The target was the Tfp pilus assembly protein FimT from Thermosyntropha.

Target sequence: MLAFIAVFAFLSVPRWEKVKERHELEAEARKVAWILREARQDAIMSGEVRKVVFYPLASKYRDHNGGWHELRTGIKMAVNFNTITGTPACVFSPNGAPNGGTVTLIGKSQLKRYVVVSPVTGRVRVADTPPDNW

Starting minibinder sequence: SIDEQIKELEDLAAFIKERYKDEKDEEVIYHKEMALLYIEVVINDLKEVKAAGYVTKKTEAEIKWFRHQVKNVYAKLKEVAAKKAREANQ

Predicted structure:
């Protein structure tokens, strides 16, 4: 009896790790999206430019208040926002309009989540497929 | 063929690594590493397709989008590197 339970537990470990990875990836994507939405809202409310700055090589980003956020170990980040002073940033104008782009989060097993910032609508959305544009 | 596509991307990655191996400029390094990361994603997706023997719509969309990112970031890498080289000569 115990040997069968141990075998089932052992065979389930890879499946559990992928489920955990999926949850962590989604949580990180939603956190990035939330931080971007807050920056947009603050730009509108303050009437000032606000930005979120990304450091993909260090797996971190900086919110519009200067707070640091690190991705969980094993999650890589790529962004396609235009660089500002050599560092990629999502920039919200006082009317809430962003420069637009996508934050791509990549898990160990090649699972991906996309945080899409539309320059047309200003909407920030989380998706499991890449956008058609930007 | 898929094998030819993978080889071409592996050759491009090797070329970028060698061409920009001694770069010190933060902006050049950023685009170099992003190019290499995007290339790695496409290679891994192509290997997945080869192993499966078919391509899903999701994977097809990913390959198309990441190939576009490779093209864009590699062009930007060359542009930024050339700009920084010109500035260093002034």
């Amino acid at each position: 009896m115990l040997a069968f339970i141990a075998v089932f537990a052992f065979l389930s470990v890879p499946r559990w790790e992928k489920v955990k990875e999926r949850h962590e990836l989604e949580a990180e994507a939603r956190k990035v999206a939330w931080i971007l939405r807050e920056a947009r809202q603050d730009a509108i409310m303050s009437g000032e430019v606000r930005k979120v700055v990304f450091y993909p090589l260090a797996s971190k980003y900086r919110d519009h208040n200067g707070g640091w956020h690190e991705l969980r170990t094993g999650i890589k980040m790529a962004v396609n926002f235009n660089t500002i002073t050599g560092t990629p940033a999502c920039v919200f104008s006082p009317n809430g309009a962003p420069n637009g782009g996508t934050v791509t989060l990549i898990g160990k097993s090649q699972l991906k989540r996309y945080v899409v910032v539309s320059p047309v609508t200003g909407r920030v959305r989380v998706a499991d497929t890449p956008p058609d544009n930007w | 063929s898929i094998d030819e596509q993978i080889k071409e991307l592996e050759d491009l990655a090797a070329f970028i690594k060698e061409r920009y191996k001694d770069e010190k400029d933060e902006e050049v390094i950023y685009h170099k590493e992003m190019a290499l990361l995007y290339i790695e994603v496409v290679i891994n997706d192509l290997k997945e397709v080869k192993a499966a023997g078919y391509v899903t719509k999701k994977t097809e969309a990913e390959i198309k989008w990441f190939r576009h990112q490779v093209k864009n970031v590699y062009a930007k890498l060359k542009e930024v590197a050339a700009k920084k080289a010109r500035e260093a000569n002034q």

All structures and binding outcomes described here were computational predictions, and none was measured.

## Round 1: E40P and E62R

Mutating the binder with E40P and E62R sharply decreased predicted affinity. Both glutamates had formed salt bridges, E40 with target K76 and E62 with target K112. P40 made no stable contact, while R62 put a positive charge beside that second lysine, which also lost its bridge to binder D45. Charge repulsion and a proline within helix 2 were both plausible causes. The starting design remained the baseline.

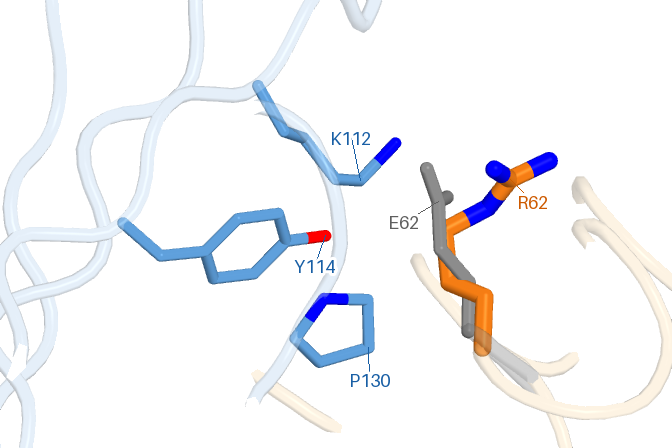
E62R is shown near target K112, Y114 and P130, with the old side chain gray, the new one orange and target residues blue. These views use one predicted model apiece and draw its polar contacts as dashes; the text follows the consensus of the predictions, so the two can differ.

## Round 2: I29V and F66H

The pair I29V and F66H was predicted to be harmless, though it offered no gain and was not kept. Binder I29 had only grazed target L57, so there was little to lose. In helix 3, histidine preserved the phenylalanine's packing against target K112 and Y114 but not T104, suggesting that a smaller ring could do much of the same work.

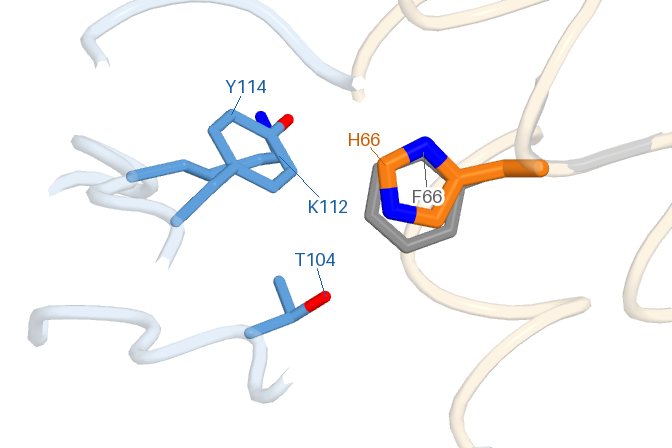
F66H is shown with target T104, K112 and Y114.

## Round 3: E62V and Q69Y

Predicted affinity fell steeply with E62V and Q69Y. Valine still touched target K112 but could not form the salt bridge. Tyrosine exchanged a hydrogen bond to target N80 for one to T104 and lay against A78, V79, N80 and W134. Contacts also shifted along helix 2, where binder Y30 left target P56. The larger ring may have disturbed the overall fit, but its effect was not isolated.

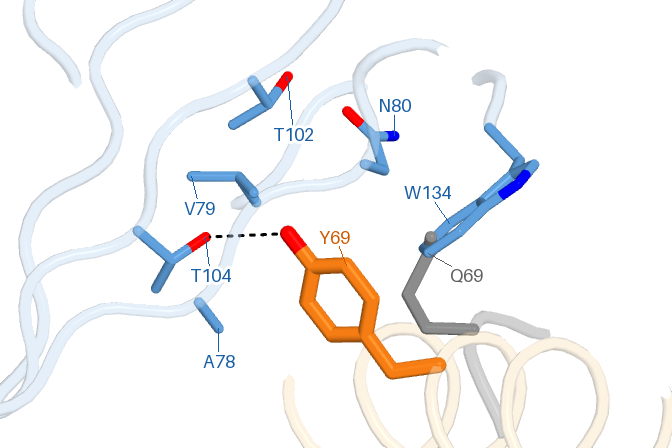
Q69Y is shown among target A78, V79, N80, T102, T104 and W134.

## Round 4: L37H and K58R

With L37H and K58R, the design was far less likely to bind, by the model. Histidine rested on target I106 as leucine had, and arginine, like lysine, only brushed target D128 and T129. Binder N44 lost its hydrogen bond to target Q110. A polar ring may have suited the isoleucine poorly, although these small contact changes did not explain so large a drop.

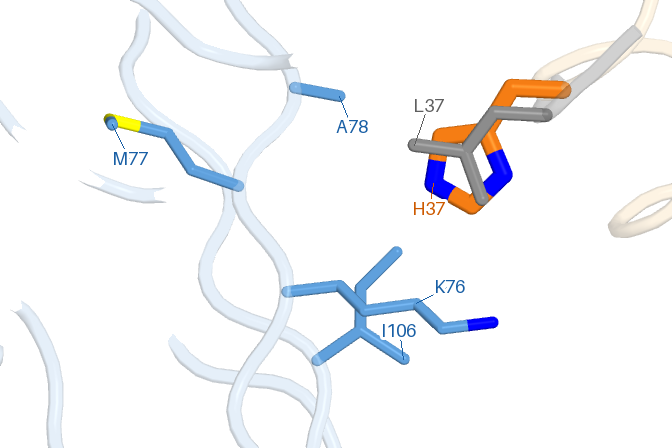
L37H is shown beside target K76, M77, A78 and I106.

## Round 5: Y38M and H68R

Predicted affinity rose with Y38M and H68R, and both mutations entered the baseline. Binder H68 had lacked a stable partner, whereas the longer arginine donated a hydrogen bond to the backbone of target D132. Methionine gave up the tyrosine's packing on target A78 and its hydrogen bond to the V79 backbone. Meanwhile, binder L37 reached target A78, and binder E62 gained a hydrogen bond to target Y114. Either mutation, or both, could have supplied the benefit.

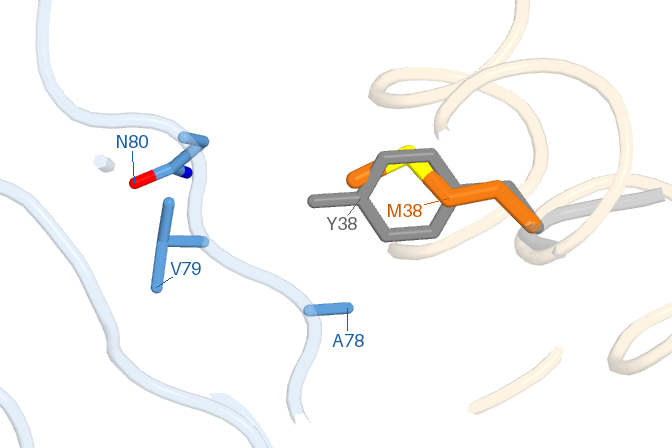
Y38M is shown with target A78, V79 and N80.

## Round 6: E27L and K58M

Together, E27L and K58M were expected to hurt binding badly. Binder E27 had hydrogen-bonded to target T83 and touched G86, but leucine merely lay against T83. Methionine kept the lysine's contact with target T129 without its charge. Binder L37 and F66 also lost packing on target A78 and T104, respectively. One or both of these target loops may have preferred a polar neighbor.

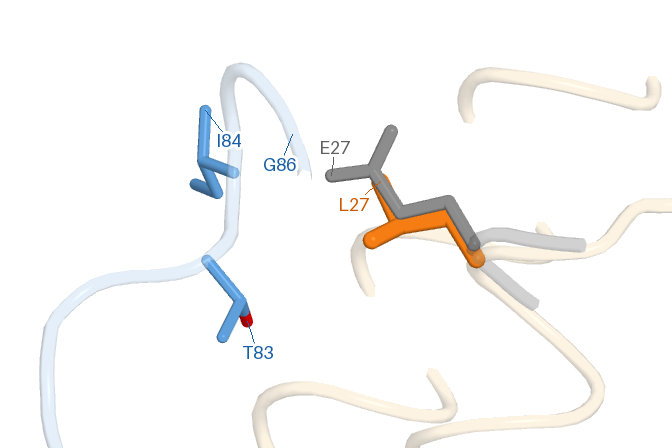
E27L is shown near target T83, I84 and G86.

## Round 7: D45L and E62D

A large decrease in predicted affinity followed D45L and E62D. Binder position 45 made only glancing contact with target K112 before and after. D62 retained the hydrogen bond to target Y114 but lost the salt bridge and packing with K112, probably because aspartate is one methylene shorter than glutamate. Keeping the negative charge was thus not enough to preserve the bridge.

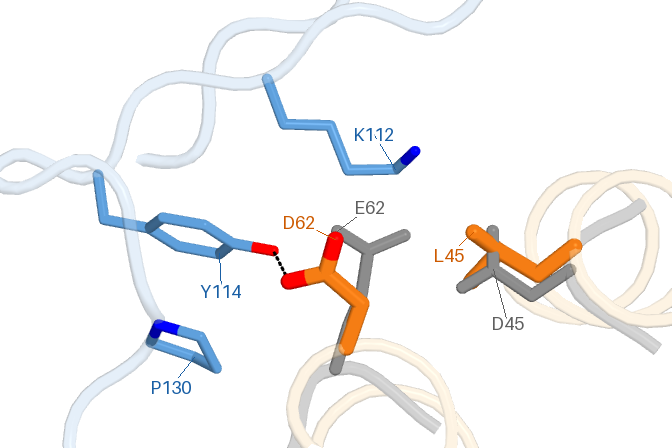
E62D and D45L are shown with target K112, Y114 and P130.

## Round 8: D45E and E62K

The combination of D45E and E62K was predicted to be very harmful. The longer E45 formed a salt bridge with target K112, but K62 lost the glutamate's interactions with target K112 and Y114 and rested on P130 instead. Binder W65 also parted from target Y114. A bridge from helix 2 apparently could not compensate for reversing the charge on helix 3.

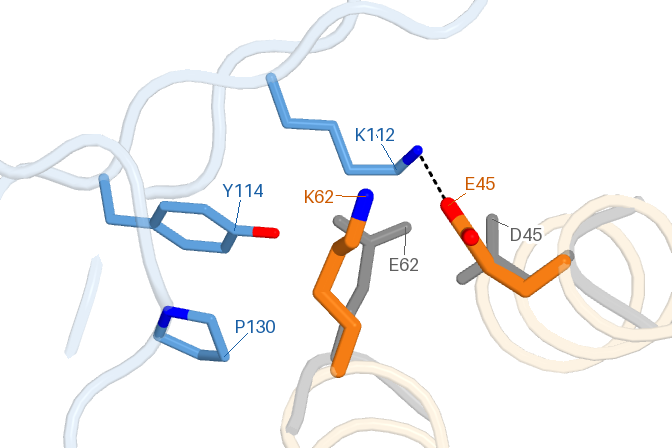
E62K and D45E are shown around target K112, Y114 and P130.

## Round 9: E27L and K58E

Predicted affinity decreased when E27L was paired with K58E. Leucine kept the contact with target G86 but again lacked the hydrogen bond to T83, while E58 lay against target T129 as lysine had. The penalty was smaller than in round 6, suggesting that glutamate suited binder position 58 better than methionine did. E27L was a shared suspect, although it was not tested alone.

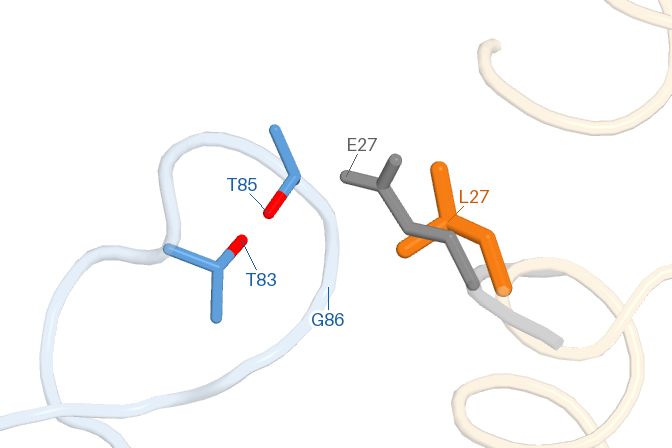
E27L is shown beside target T83, T85 and G86.

## Round 10: V41L and E62A

V41L with E62A left predicted affinity essentially unchanged, and the baseline stood. Alanine lost the salt bridge to target K112 and the hydrogen bond to Y114, while leucine added target I106 to the valine's contact with K112. Binder E40 also bridged to target K76, and binder A61 met target P130. These gains may have offset the losses, so E62 was dispensable in at least this setting.

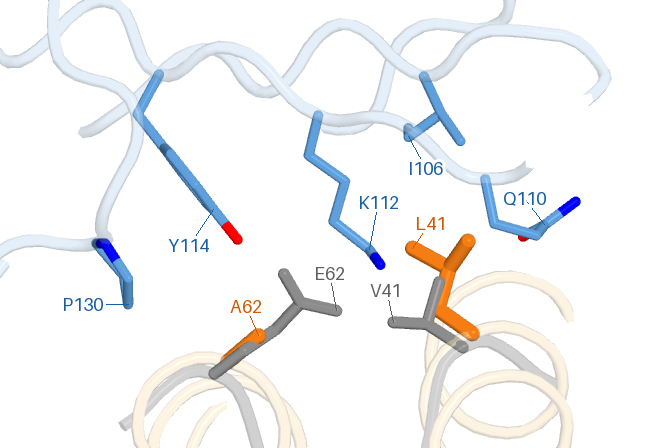
E62A and V41L are shown with target I106, Q110, K112, Y114 and P130.

## Round 11: M38Q and D45L

M38Q and D45L increased predicted affinity and were carried into the baseline. Glutamine packed against target A78, which methionine had only skimmed, while L45 stayed as marginal to target K112 as aspartate had been. Binder Y30, A61 and E62 gained packing on target L57, P130 and Y114, respectively, although some helix 2 contacts were lost. The credit could not be divided, but the presence of D45L here pointed to E62D as the likelier problem in round 7.

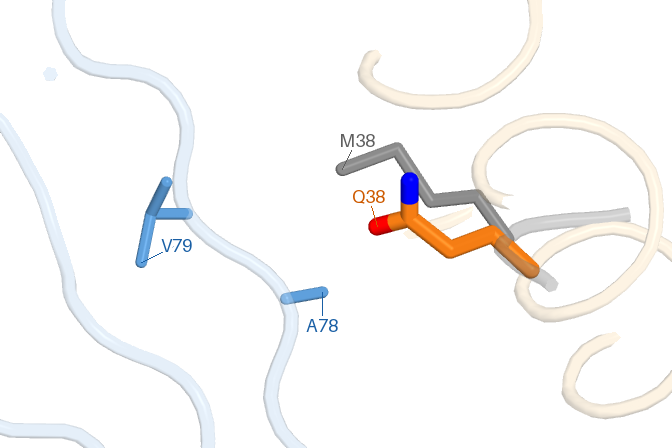
M38Q is shown next to target A78 and V79.

## Round 12: L37R and V41Y

By the model, L37R and V41Y made binding much less likely. Both original side chains had only light contact in this baseline. Arginine hydrogen-bonded to the backbones of target P56 and M77 and touched L57, while tyrosine lay against target I106. However, binder Q38 lost its packing on target A78, as did binder E62 and F66 on target Y114. The larger residues may have made their contacts at the expense of a better overall fit.

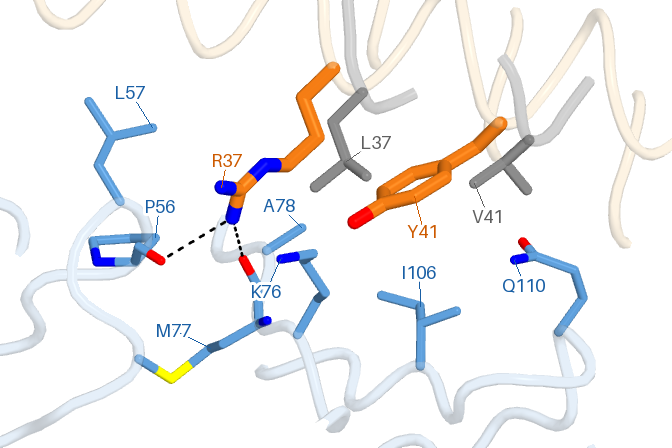
L37R and V41Y are shown among target P56, L57, K76, M77, A78, I106 and Q110.

## Round 13: L45F and K58R

Introducing L45F and K58R caused a steep fall in predicted affinity. Binder L45 had grazed target K112, and binder K58 had rested on target T129. The variant could not be placed reliably on the target, so its contacts offered no explanation. K58R had also been part of the unfavorable pair in round 4, which raised suspicion without establishing blame.

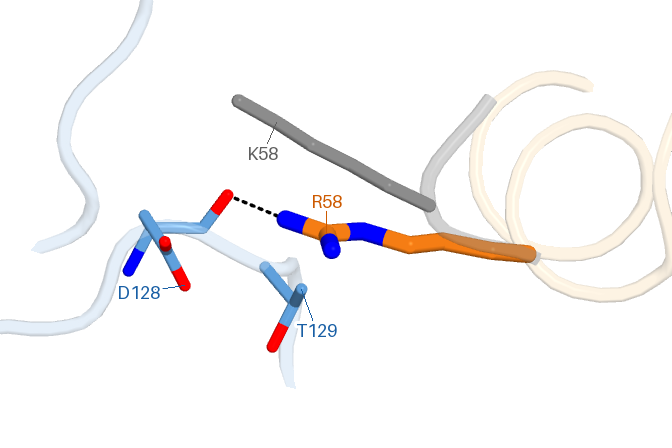
K58R is shown near target D128 and T129.

## Round 14: L37W and E62Q

The mutations L37W and E62Q were predicted to be strongly harmful. Binder L37 had sat loosely beside target K76, M77, A78 and I106, and binder E62 had engaged target K112, Y114 and P130. No dependable bound arrangement emerged for the variant. Tryptophan may have been too bulky, and neutral glutamine could not have kept the salt bridge, but neither cause was confirmed.

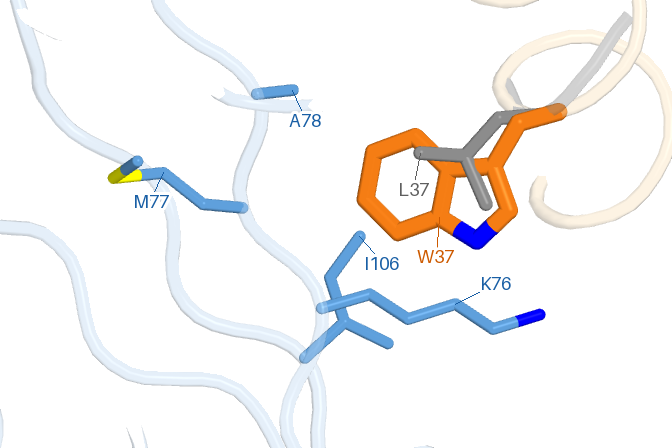
L37W is shown with target K76, M77, A78 and I106, with the variant overlaid on the baseline's pose.

## Round 15: W65L and F66N

Predicted affinity fell far below the baseline with W65L and F66N. Binder W65 had covered target T102, P130, P131 and W134, and binder F66 had lain against target T104, K112 and Y114. The variant's placement was too uncertain to assign new contacts. Aromatic rings pack well against prolines and other rings, so removing both probably took away much of the complementary surface.

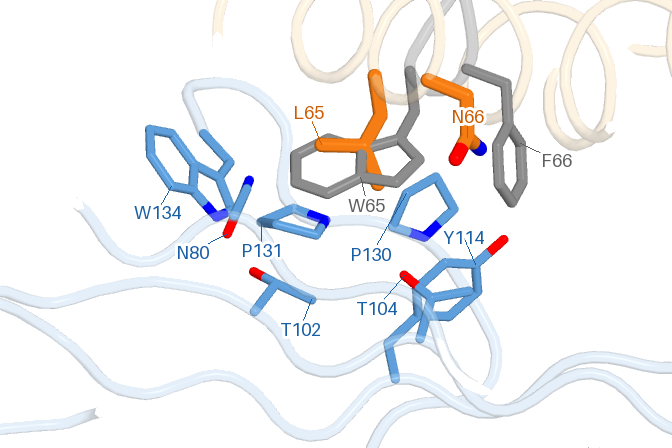
W65L and F66N are shown with target N80, T102, T104, Y114, P130, P131 and W134.

## Round 16: H31F and L37F

H31F and L37F were expected neither to help nor to hurt, and they were not adopted. Light contacts became fuller packing, with F31 on target T83 and F37 on target K76 and I106. Binder F66 also reached target I106. Position 37 thus appeared to accept a moderately larger nonpolar residue, but the extra packing brought no predicted advantage.

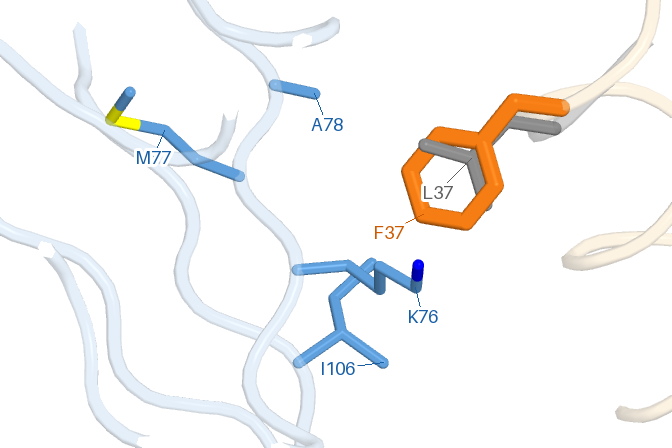
L37F is shown against target K76, M77, A78 and I106.

## Final design and target preferences

The best design was the baseline from round 11, which differed from the start by Y38Q, D45L and H68R. By the model, it was far more likely to bind than the starting design, and its interface was predicted with confidence.

Final sequence: SIDEQIKELEDLAAFIKERYKDEKDEEVIYHKEMALLQIEVVINLLKEVKAAGYVTKKTEAEIKWFRRQVKNVYAKLKEVAAKKAREANQ

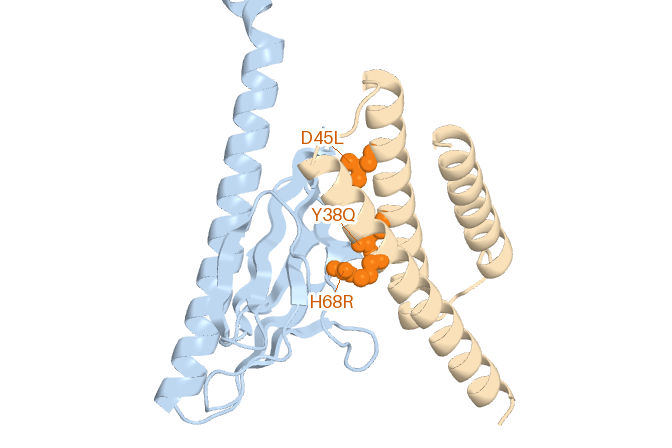
The final complex is shown with the target pale blue, the binder pale orange and the side chains changed from the start as orange spheres.

The predictions favored an aromatic center on binder helix 3, with W65 against the target's P130 and P131 and a ring at position 66 against target K112 and Y114. Polar binder residues surrounded it: E62 paired with target K112 and Y114, R68 reached the backbone of target D132, and Q69 hydrogen-bonded to target N80.

On helix 2, binder Y30, E33 and M34 together covered target P56, L57, A78 and P88, although no mutation tested them. The modelled results also favored glutamate at binder position 27, leucine or phenylalanine at 37, lysine at 58, and glutamine at 38 combined with leucine at 45.

Disfavored designs carried proline at binder position 40, placed histidine, arginine or tryptophan at 37, or lacked both central rings. Replacing E62 was risky, including with a positive residue near target K112, and only alanine alongside V41L was tolerated. Because every round paired two mutations, these preferences remained inferences. Across the rounds, added contacts did not reliably raise predicted affinity, and several came with the loss of interactions already in place.